# Substitutions in an antibody Fv designed against DsrE

The target was sulfur reduction protein DsrE from Paenibacillus.

Target sequence: MKKIAIIVHASEAELGRALHSLLYAKELHEAGHEVKVFFDGAGTVWVKKFEDPASDFNPLYKAVKNLGLIAGVCEYCAHAFGVKDEVRASGLTTIGERDGHLSVAQFIADDYQIMTL

Starting Fv, numbered sequentially along each chain: VH: EVQLQQSGADLVKPGASVKLSCTASGFTITDALMHWVKQRPEQGLEWIGRIYAGKDDTKYDPKFQGKATITTDTSSNTAYLQLSSLTSEDTAVYYCASRLVDQEFGMHYWGQGTSVTVSS VL: DIQMTQSPASLSASVGETVTITCRASGNVFGMVAWYQQKQGKSPQLLVYSFLTLADGVPSRFSGSGSGTQYSLKINSLQPEDFGSYYCQHSVSDIKTFGGGTKLEIK

The predicted pose of the binder on its target:
């Protein structure tokens, strides 16, 4: 069993990266690994996009979310990219422990392998 | 049982408008994406657009902007396709199709089609 | 928007043969491909979604495959009811473009 942190940085134009963060999270979870997904930087826009029920990717997103794999969203970045309200409506936890940002040093201290997508 | 029942065939004159209907049973259209698809005689399928009635959110193929208008009436569980300024190029069978929001992508249910003939 | 180029446009085959229909996207569609079957005079029916998943009730002689920009539908051991037209469609963007279609005829 490994511990995996998937940090989503994919911009709005990078659907493939955003999609693969969900696919990898689900696959790694099904393989018996501990997986935590975080939306950070430009990647925070994908909370808004994936929460839309009209999105063809909403079912995959909901599967990952309902498994409890989405562990946080960068608080500062959600505000900076104009998705603060959508993040709040999603019920996902905001993370701001390091000046409003996600702290990557804590993952290293906790023996996580880090993927950035 | 999911069904999409479309309105009957229409014979119309050039320059007129027509409004086609698609009534759903077995699900509520506010829980679905309702698509419209055109098929000219002996031709392939062309996606016109779709509506998500739950948010009144409509998307169109650019080639149908100004030609097609997709609406719904949630009280009658019906989606509509209005075609304006008809020409002979609009002579086709028009299908409605749907995906429930909980389903994987793809058009899982199809209506029987409505034939529209534009003739002088 | 992404265009879907389907080949061949028509195909003749005998009952019992295996055929493959190909769809090429003008950009990466990430497996967001569906295949539809349309029998003469009937509405289209969903056959495959997510490029490899069979819709309910579809026989196992149908299979989908592909990656990136190139996707295929394979029909093993053709049956008389398999003759008709086949369409691919991408679903990666707001515009749900169909391929041009493949007419599968009995030889």
């Amino acid at each position: 069993m490994k511990k995996i942190a998937i940090i989503v940085h994919a911009s709005e134009a990078e659907l493939g990266r955003a999609l693969h963060s969900l696919l990898y999270a689900k696959e790694l979870h099904e393989a018996g690994h501990e997986v935590k997904v975080f939306f950070d930087g430009a990647g925070t826009v994908w909370v808004k996009k994936f929460e839309d029920p009209a999105s063809d990717f909403n079912p995959l997103y909901k599967a990952v979310k309902n498994l409890g794999l989405i562990a946080g969203v960068c608080e500062y970045c959600a505000h900076a990219f104009g998705v603060k309200d959508e993040v709040r409506a999603s019920g996902l936890t905001t993370i701001g422990e390091r000046d409003g940002h996600l702290s990557v040093a804590q993952f290293i201290a906790d023996d996580y392998q880090i993927m950035t997508l | 049982e999911v069904q999409l029942q479309q309105s009957g065939a229409d014979l119309v004159k050039p320059g007129a408008s027509v409004k086609l209907s698609c009534t759903a049973s077995g699900f509520t259209i506010t829980d679905a994406l309702m698509h419209w698809v055109k098929q000219r005689p002996e031709q392939g399928l062309e996606w016109i657009g779709r509506i998500y009635a739950g948010k009144d959110d409509t998307k169109y193929d650019p080639k149908f902007q100004g030609k097609a208008t997709i609406t719904t009436d949630t009280s009658s569980n019906t989606a509509y396709l209005q075609l304006s300024s008809l020409t002979s190029e609009d002579t086709a069978v028009y299908y409605c199709a749907s995906r429930l929001v909980d389903q994987e992508f793809g058009m899982h249910y199809w209506g029987q089609g409505t034939s529209v003939t534009v003739s002088s | 928007d992404i265009q879907m180029t389907q080949s061949p446009a028509s195909l003749s085959a005998s009952v019992g043969e295996t055929v493959t229909i190909t769809c090429r996207a003008s950009g990466n569609v990430f497996g967001m491909v569906a295949w539809y079957q349309q029998k003469q005079g009937k509405s289209p029916q969903l056959l495959v979604y997510s490029f490899l998943t069979l819709a309910d009730g579809v026989p196992s002689r149908f299979s989908g495959s592909g990656s990136g920009t190139q996707y295929s539908l394979k029909i093993n051991s053709l049956q008389p009811e398999d003759f008709g037209s086949y369409y691919c469609q991408h679903s990666v963007s707001d515009i749900k473009t169909f391929g041009g279609g493949t007419k599968l005829e009995i030889k």

Every structure and binding effect described here was predicted by computation, and none was measured.

## Design 1: heavy-chain Y52→E + F105→W

Heavy-chain Y52→E + F105→W underperformed the starting Fv in silico, so that Fv remained the parent. Heavy-chain Y52 in CDR-H2 had rested against target P53 and A54, and F105 in CDR-H3 against target D56. The variant could not be placed reliably, leaving its contacts unknown. Glutamate may have brought an unwelcome negative charge near target D52, and tryptophan may have been too bulky, but neither was tested alone.

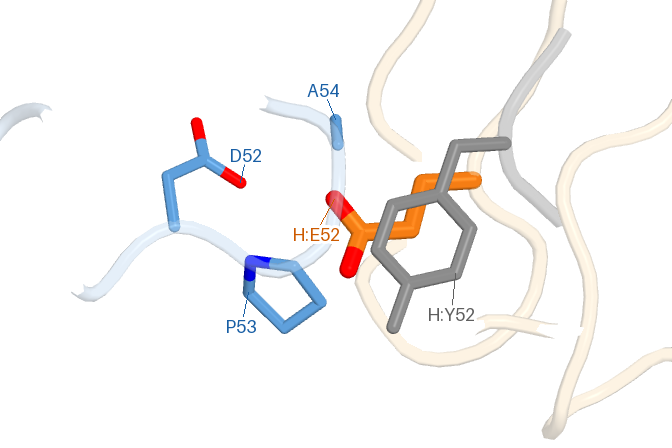
Heavy-chain Y52→E beside target D52, P53 and A54, with the old side chain gray, the new one orange and target residues blue. Dashes in these pictures mark polar contacts in a single prediction; the text goes by what most predictions agree on, which may be fewer bonds.

## Design 2: heavy-chain D57→Y + light-chain F30→Y

Heavy-chain D57→Y + light-chain F30→Y was inferior by the score and was dropped. In the parent, heavy-chain D57 in CDR-H2 sat near the similarly charged target D52, while light-chain F30 in CDR-L1 lay against target L15 and G16. The model gave no dependable arrangement for the variant. Any relief of charge repulsion may have been outweighed by the extra bulk at one site or the new hydroxyl at the other.

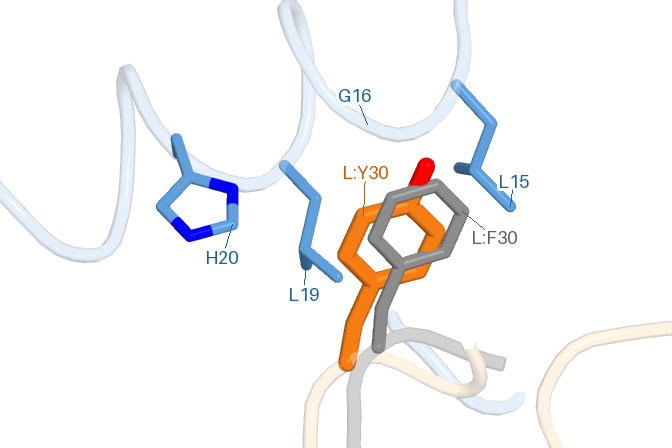
Light-chain F30→Y with target L15, G16, L19 and H20.

## Design 3: light-chain V92→L

Light-chain V92→L was expected to hurt binding, and valine was retained. This CDR-L3 residue had only grazed target L15 and F57, yet with leucine the binding geometry became uncertain. The loop may have had little room for a longer side chain, or may have depended on valine's branching near the backbone.

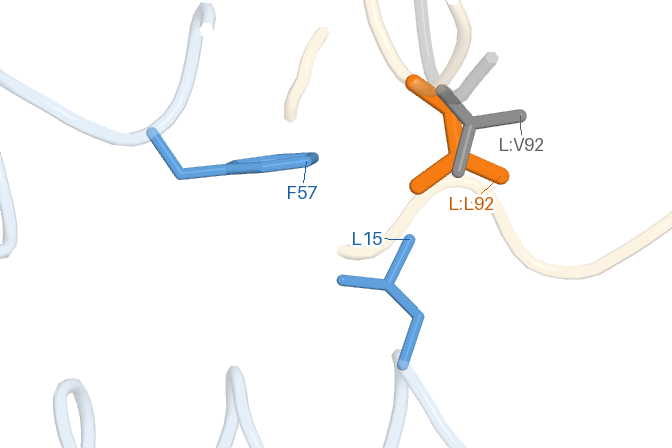
Light-chain V92→L near target L15 and F57.

## Design 4: light-chain M32→F + S93→T

Light-chain M32→F + S93→T outperformed the parent in silico, and both substitutions were carried forward. In CDR-L1, M32 had contacted target D56 and F57, whereas F32 met target L19 and F57. Light-chain V92 also settled against target F57. A rigid aromatic ring plausibly suited this hydrophobic patch better than flexible methionine did. Light-chain position 93 in CDR-L3 made no lasting contact either way, so F32 was the likelier contributor, though that was not isolated.

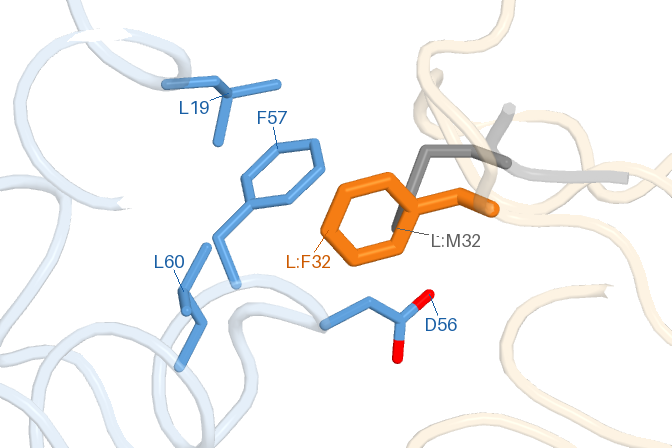
Light-chain M32→F among target L19, D56, F57 and L60.

## Design 5: heavy-chain K55→N

Heavy-chain K55→N was about level with the parent by the score and was not kept. In this parent, the CDR-H2 lysine only brushed target D52 and P53, although it had formed a salt bridge with D52 in the starting model. Asparagine held no steady contact, which suggested that little was at stake here.

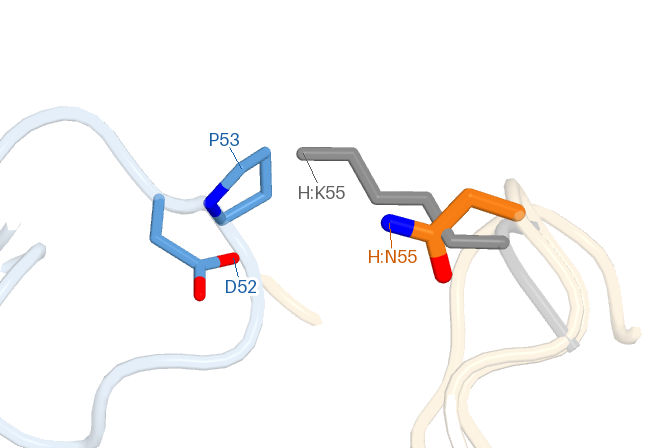
Heavy-chain K55→N next to target D52 and P53.

## Design 6: heavy-chain V101→T + light-chain S91→A

Heavy-chain V101→T + light-chain S91→A was superior by the score and became the parent. In CDR-H3, threonine kept valine's contact with target P53, offering a similar branched shape with a hydroxyl in place of one methyl. In CDR-L3, alanine exchanged serine's hydrogen bond to target D56 for simple packing. That bond may have been dispensable because the aspartate had salt-bridge partners in heavy-chain R99 and light-chain K96. The contacts did not reveal which substitution produced the gain.

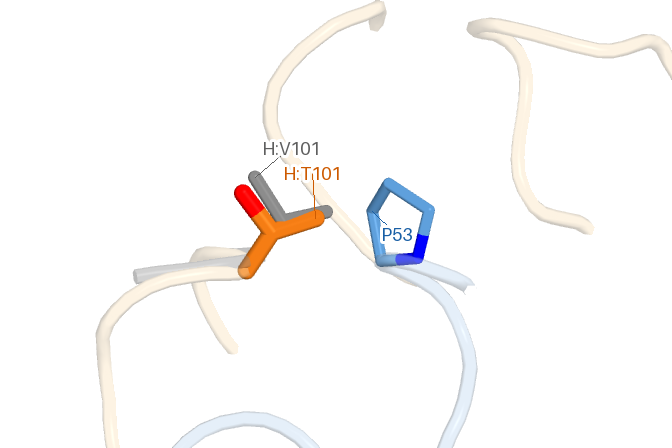
Heavy-chain V101→T beside target P53.

## Design 7: heavy-chain D102→F + E104→Y

Heavy-chain D102→F + E104→Y was expected to help, and the pair was adopted. Of these CDR-H3 residues, D102 had made no consistent contact and E104 had only skimmed target P59. Afterwards F102 lightly touched P59, Y104 lay against target P59 and L60, and heavy-chain R99 gained packing against target D56. The tyrosine ring probably covered the nonpolar proline and leucine better than a carboxylate could. Removing two negative charges near an acidic target loop may also have contributed.

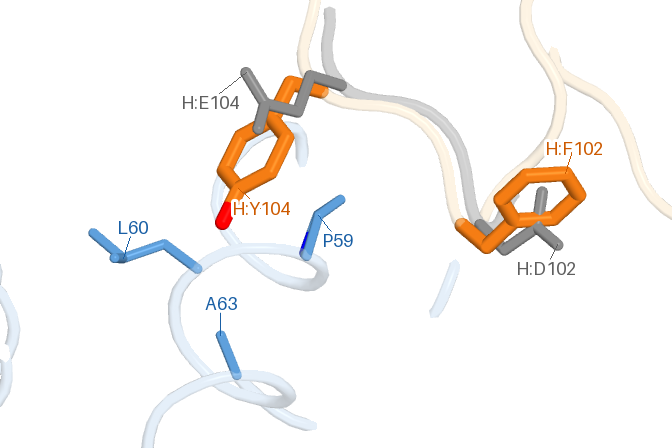
Heavy-chain D102→F + E104→Y with target P59, L60 and A63.

## Design 8: light-chain V33→L

With light-chain V33→L, predicted binding was essentially unchanged, and the parent stayed. Although it neighboured F32 in CDR-L1, this position had no stable target contact with either side chain, consistent with the neutral result.

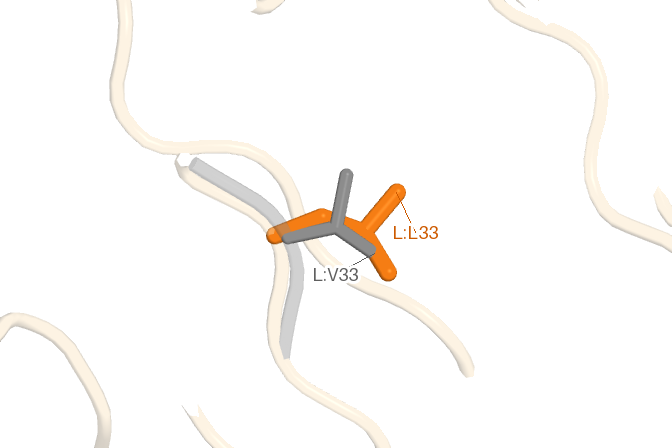
Light-chain V33→L, with no target residue close enough to be drawn.

## Design 9: heavy-chain T101→V + Y104→P

Heavy-chain T101→V + Y104→P underperformed by a wide margin in silico and was discarded. Where T101 had sat against target P53, valine made only glancing contacts with P53 and P59. Proline lost tyrosine's contact with target L60 and scarcely reached P59, and heavy-chain R99 lost its packing against target D56. Besides covering less surface, proline restricts the backbone, so it may have reshaped CDR-H3.

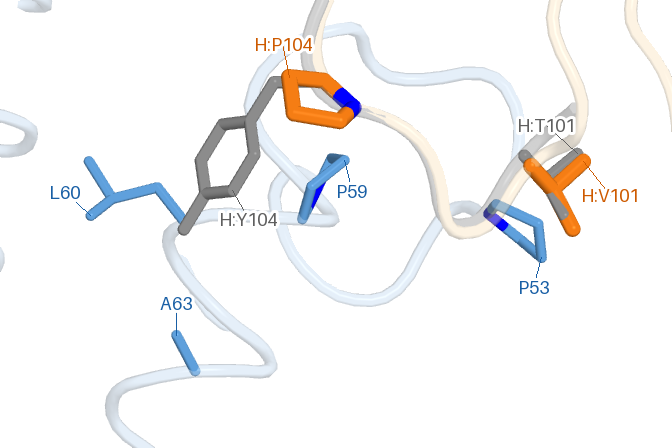
Heavy-chain T101→V + Y104→P near target P53, P59, L60 and A63.

## Design 10: heavy-chain R50→K + T101→S

Heavy-chain R50→K + T101→S was far inferior by the score, leaving the parent in place. R50 in CDR-H2 had just reached target A54, and T101 had leaned on target P53. No trustworthy placement emerged for the variant. Both substitutions were conservative, but serine lacks threonine's methyl group and lysine offers fewer hydrogen bonds than arginine, so either could have unsettled the loops.

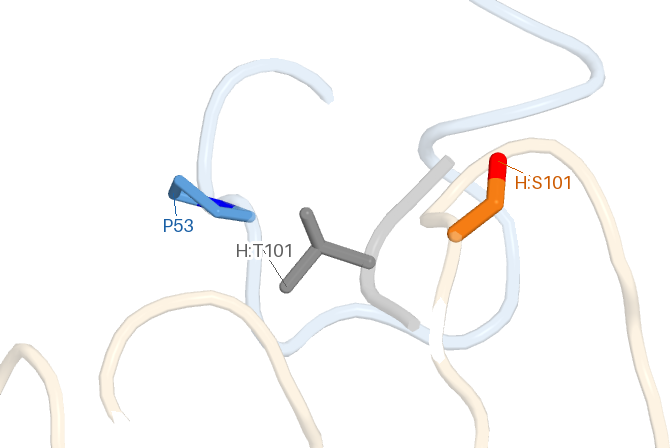
Heavy-chain T101→S beside target P53, with the variant laid onto the parent's pose.

## Design 11: heavy-chain T101→V + F102→T

Heavy-chain T101→V + F102→T was expected to hurt and was not adopted. Locally, little changed: valine still met target P53, and threonine brushed target P59 as phenylalanine had. However, packing was lost between heavy-chain R99 and target D56, and between light-chain V92 and target F57. The cost may therefore have come from a shift in how the Fv sat on the target.

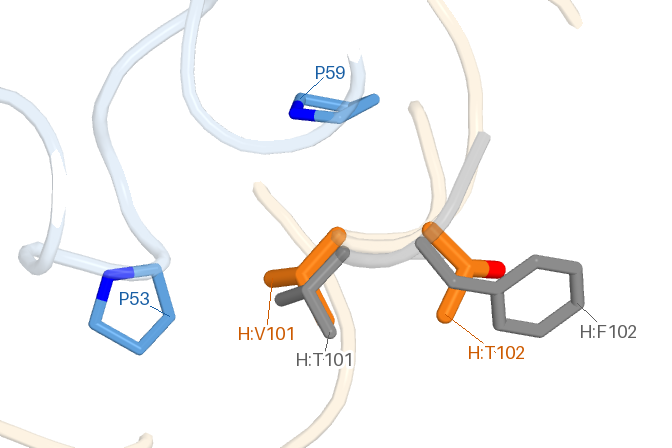
Heavy-chain T101→V + F102→T with target P53 and P59.

## Design 12: heavy-chain Y104→R + light-chain F30→L

Heavy-chain Y104→R + light-chain F30→L greatly underperformed the parent in silico and was rejected. Arginine kept only a marginal contact with target P59, where tyrosine had covered P59 and L60. Light-chain F30 by now lay across target G16, L19 and H20, whereas leucine met L15 and G16. Light-chain A91 and V92 also lost their packing against target D56 and F57, respectively. Flat rings seemed to fit these helical surfaces better, although the two effects could not be separated.

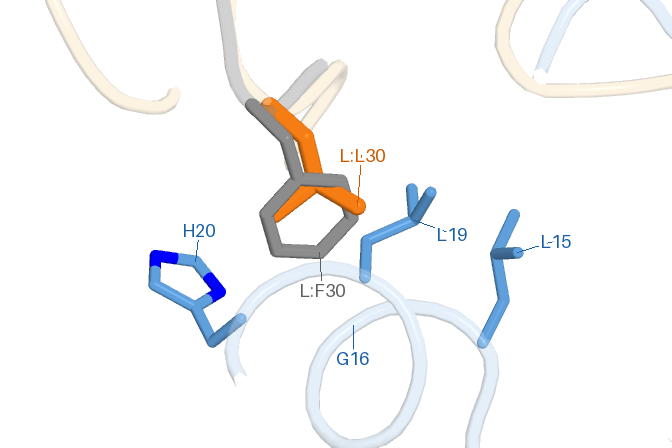
Light-chain F30→L alongside target L15, G16, L19 and H20.

## Design 13: heavy-chain F102→L

Heavy-chain F102→L was superior by the score and gave the new parent. Both side chains made only slight contact with target P59, so the contacts did not explain the gain. A smaller hydrophobic residue may simply have been easier for CDR-H3 to accommodate.

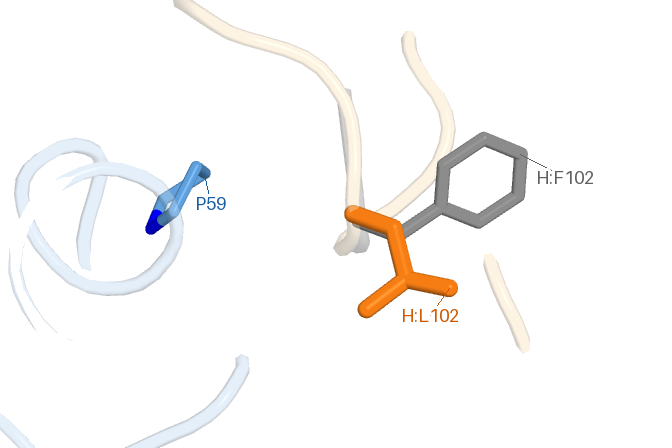
Heavy-chain F102→L near target P59.

## Design 14: heavy-chain F105→W + light-chain F30→M

Heavy-chain F105→W + light-chain F30→M was expected to hurt binding severely, and both phenylalanines stayed. Despite its size, tryptophan hardly reached target D56, against which F105 had rested. Methionine contacted target L15, G16 and L19 but missed H20, which F30 had reached. Heavy-chain R99 and light-chain A91 lost packing against target D56, as did light-chain F51 in CDR-L2 against target L23. Such scattered losses suggested a poorer fit across the interface.

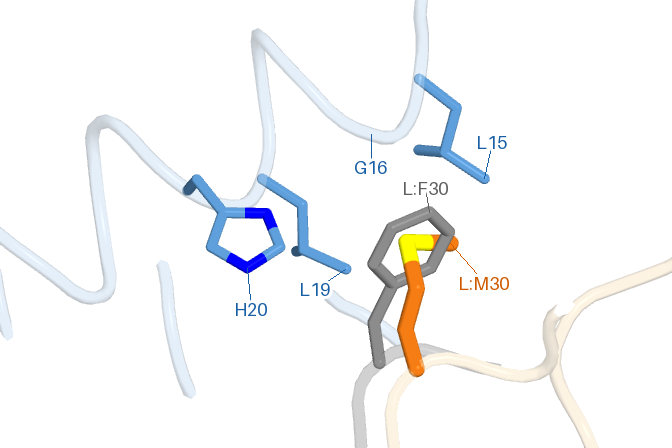
Light-chain F30→M with target L15, G16, L19 and H20.

## Design 15: heavy-chain Y104→R + light-chain F30→H

Heavy-chain Y104→R + light-chain F30→H came out far inferior by the score and was set aside. The parent's rings had covered target P59 and L60 at the first site and G16, L19 and H20 at the second. The variant's placement was too uncertain to assign contacts. Charged arginine and the smaller, more polar histidine were plausibly poor matches for these largely nonpolar patches.

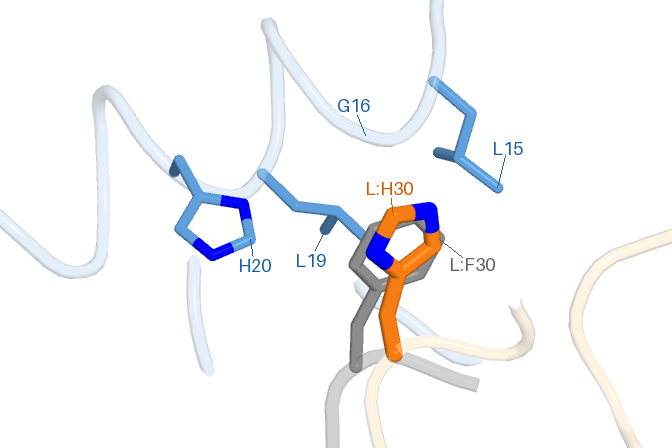
Light-chain F30→H near target L15, G16, L19 and H20.

## The best design and what the predictions favored

Design 13 was the best overall, far superior to the start by the score and with a confidently predicted interface. It carried heavy-chain V101→T + D102→L + E104→Y and light-chain M32→F + S91→A + S93→T.

Final Fv: VH: EVQLQQSGADLVKPGASVKLSCTASGFTITDALMHWVKQRPEQGLEWIGRIYAGKDDTKYDPKFQGKATITTDTSSNTAYLQLSSLTSEDTAVYYCASRLTLQYFGMHYWGQGTSVTVSS VL: DIQMTQSPASLSASVGETVTITCRASGNVFGFVAWYQQKQGKSPQLLVYSFLTLADGVPSRFSGSGSGTQYSLKINSLQPEDFGSYYCQHAVTDIKTFGGGTKLEIK

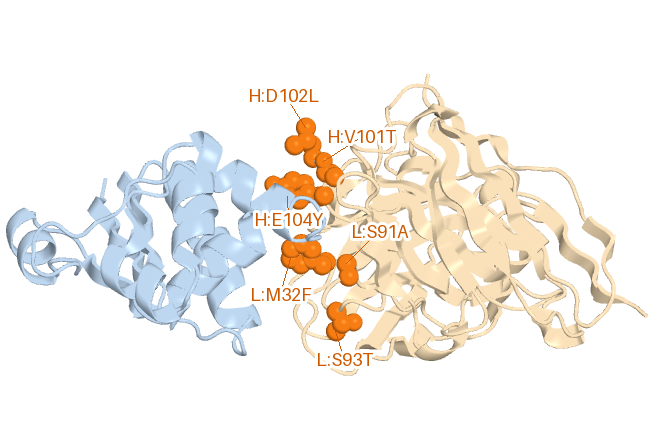
The final complex, with the target pale blue, the binder pale orange and side chains that differ from the start as orange spheres.

The predictions favored aromatic side chains against the target's helices: light-chain F30 on G16, L19 and H20, light-chain F32 on L19 and F57, light-chain F51 on L23, and heavy-chain Y104 on P59 and L60.

On the target's loop, the favored design surrounded D56 with salt bridges from heavy-chain R99 and light-chain K96, plus packing from heavy-chain F105 and the small light-chain A91. Heavy-chain L33, Y52 and T101 covered target P53 and A54 between them, and leucine was preferred to phenylalanine at heavy-chain 102. Near target D52, heavy-chain K55 formed a salt bridge but had appeared replaceable, and the like charge of heavy-chain D57 remained unresolved.

The predictions disfavored leucine at light-chain 92 and every design that replaced light-chain F30 or heavy-chain R50, Y52, T101, Y104 or F105. Those replacements all came in pairs, so individual blame stayed uncertain. Overall, the models favored keeping the rings at the interface, retaining positive partners for target D56, and avoiding charge or proline opposite target P59 and L60.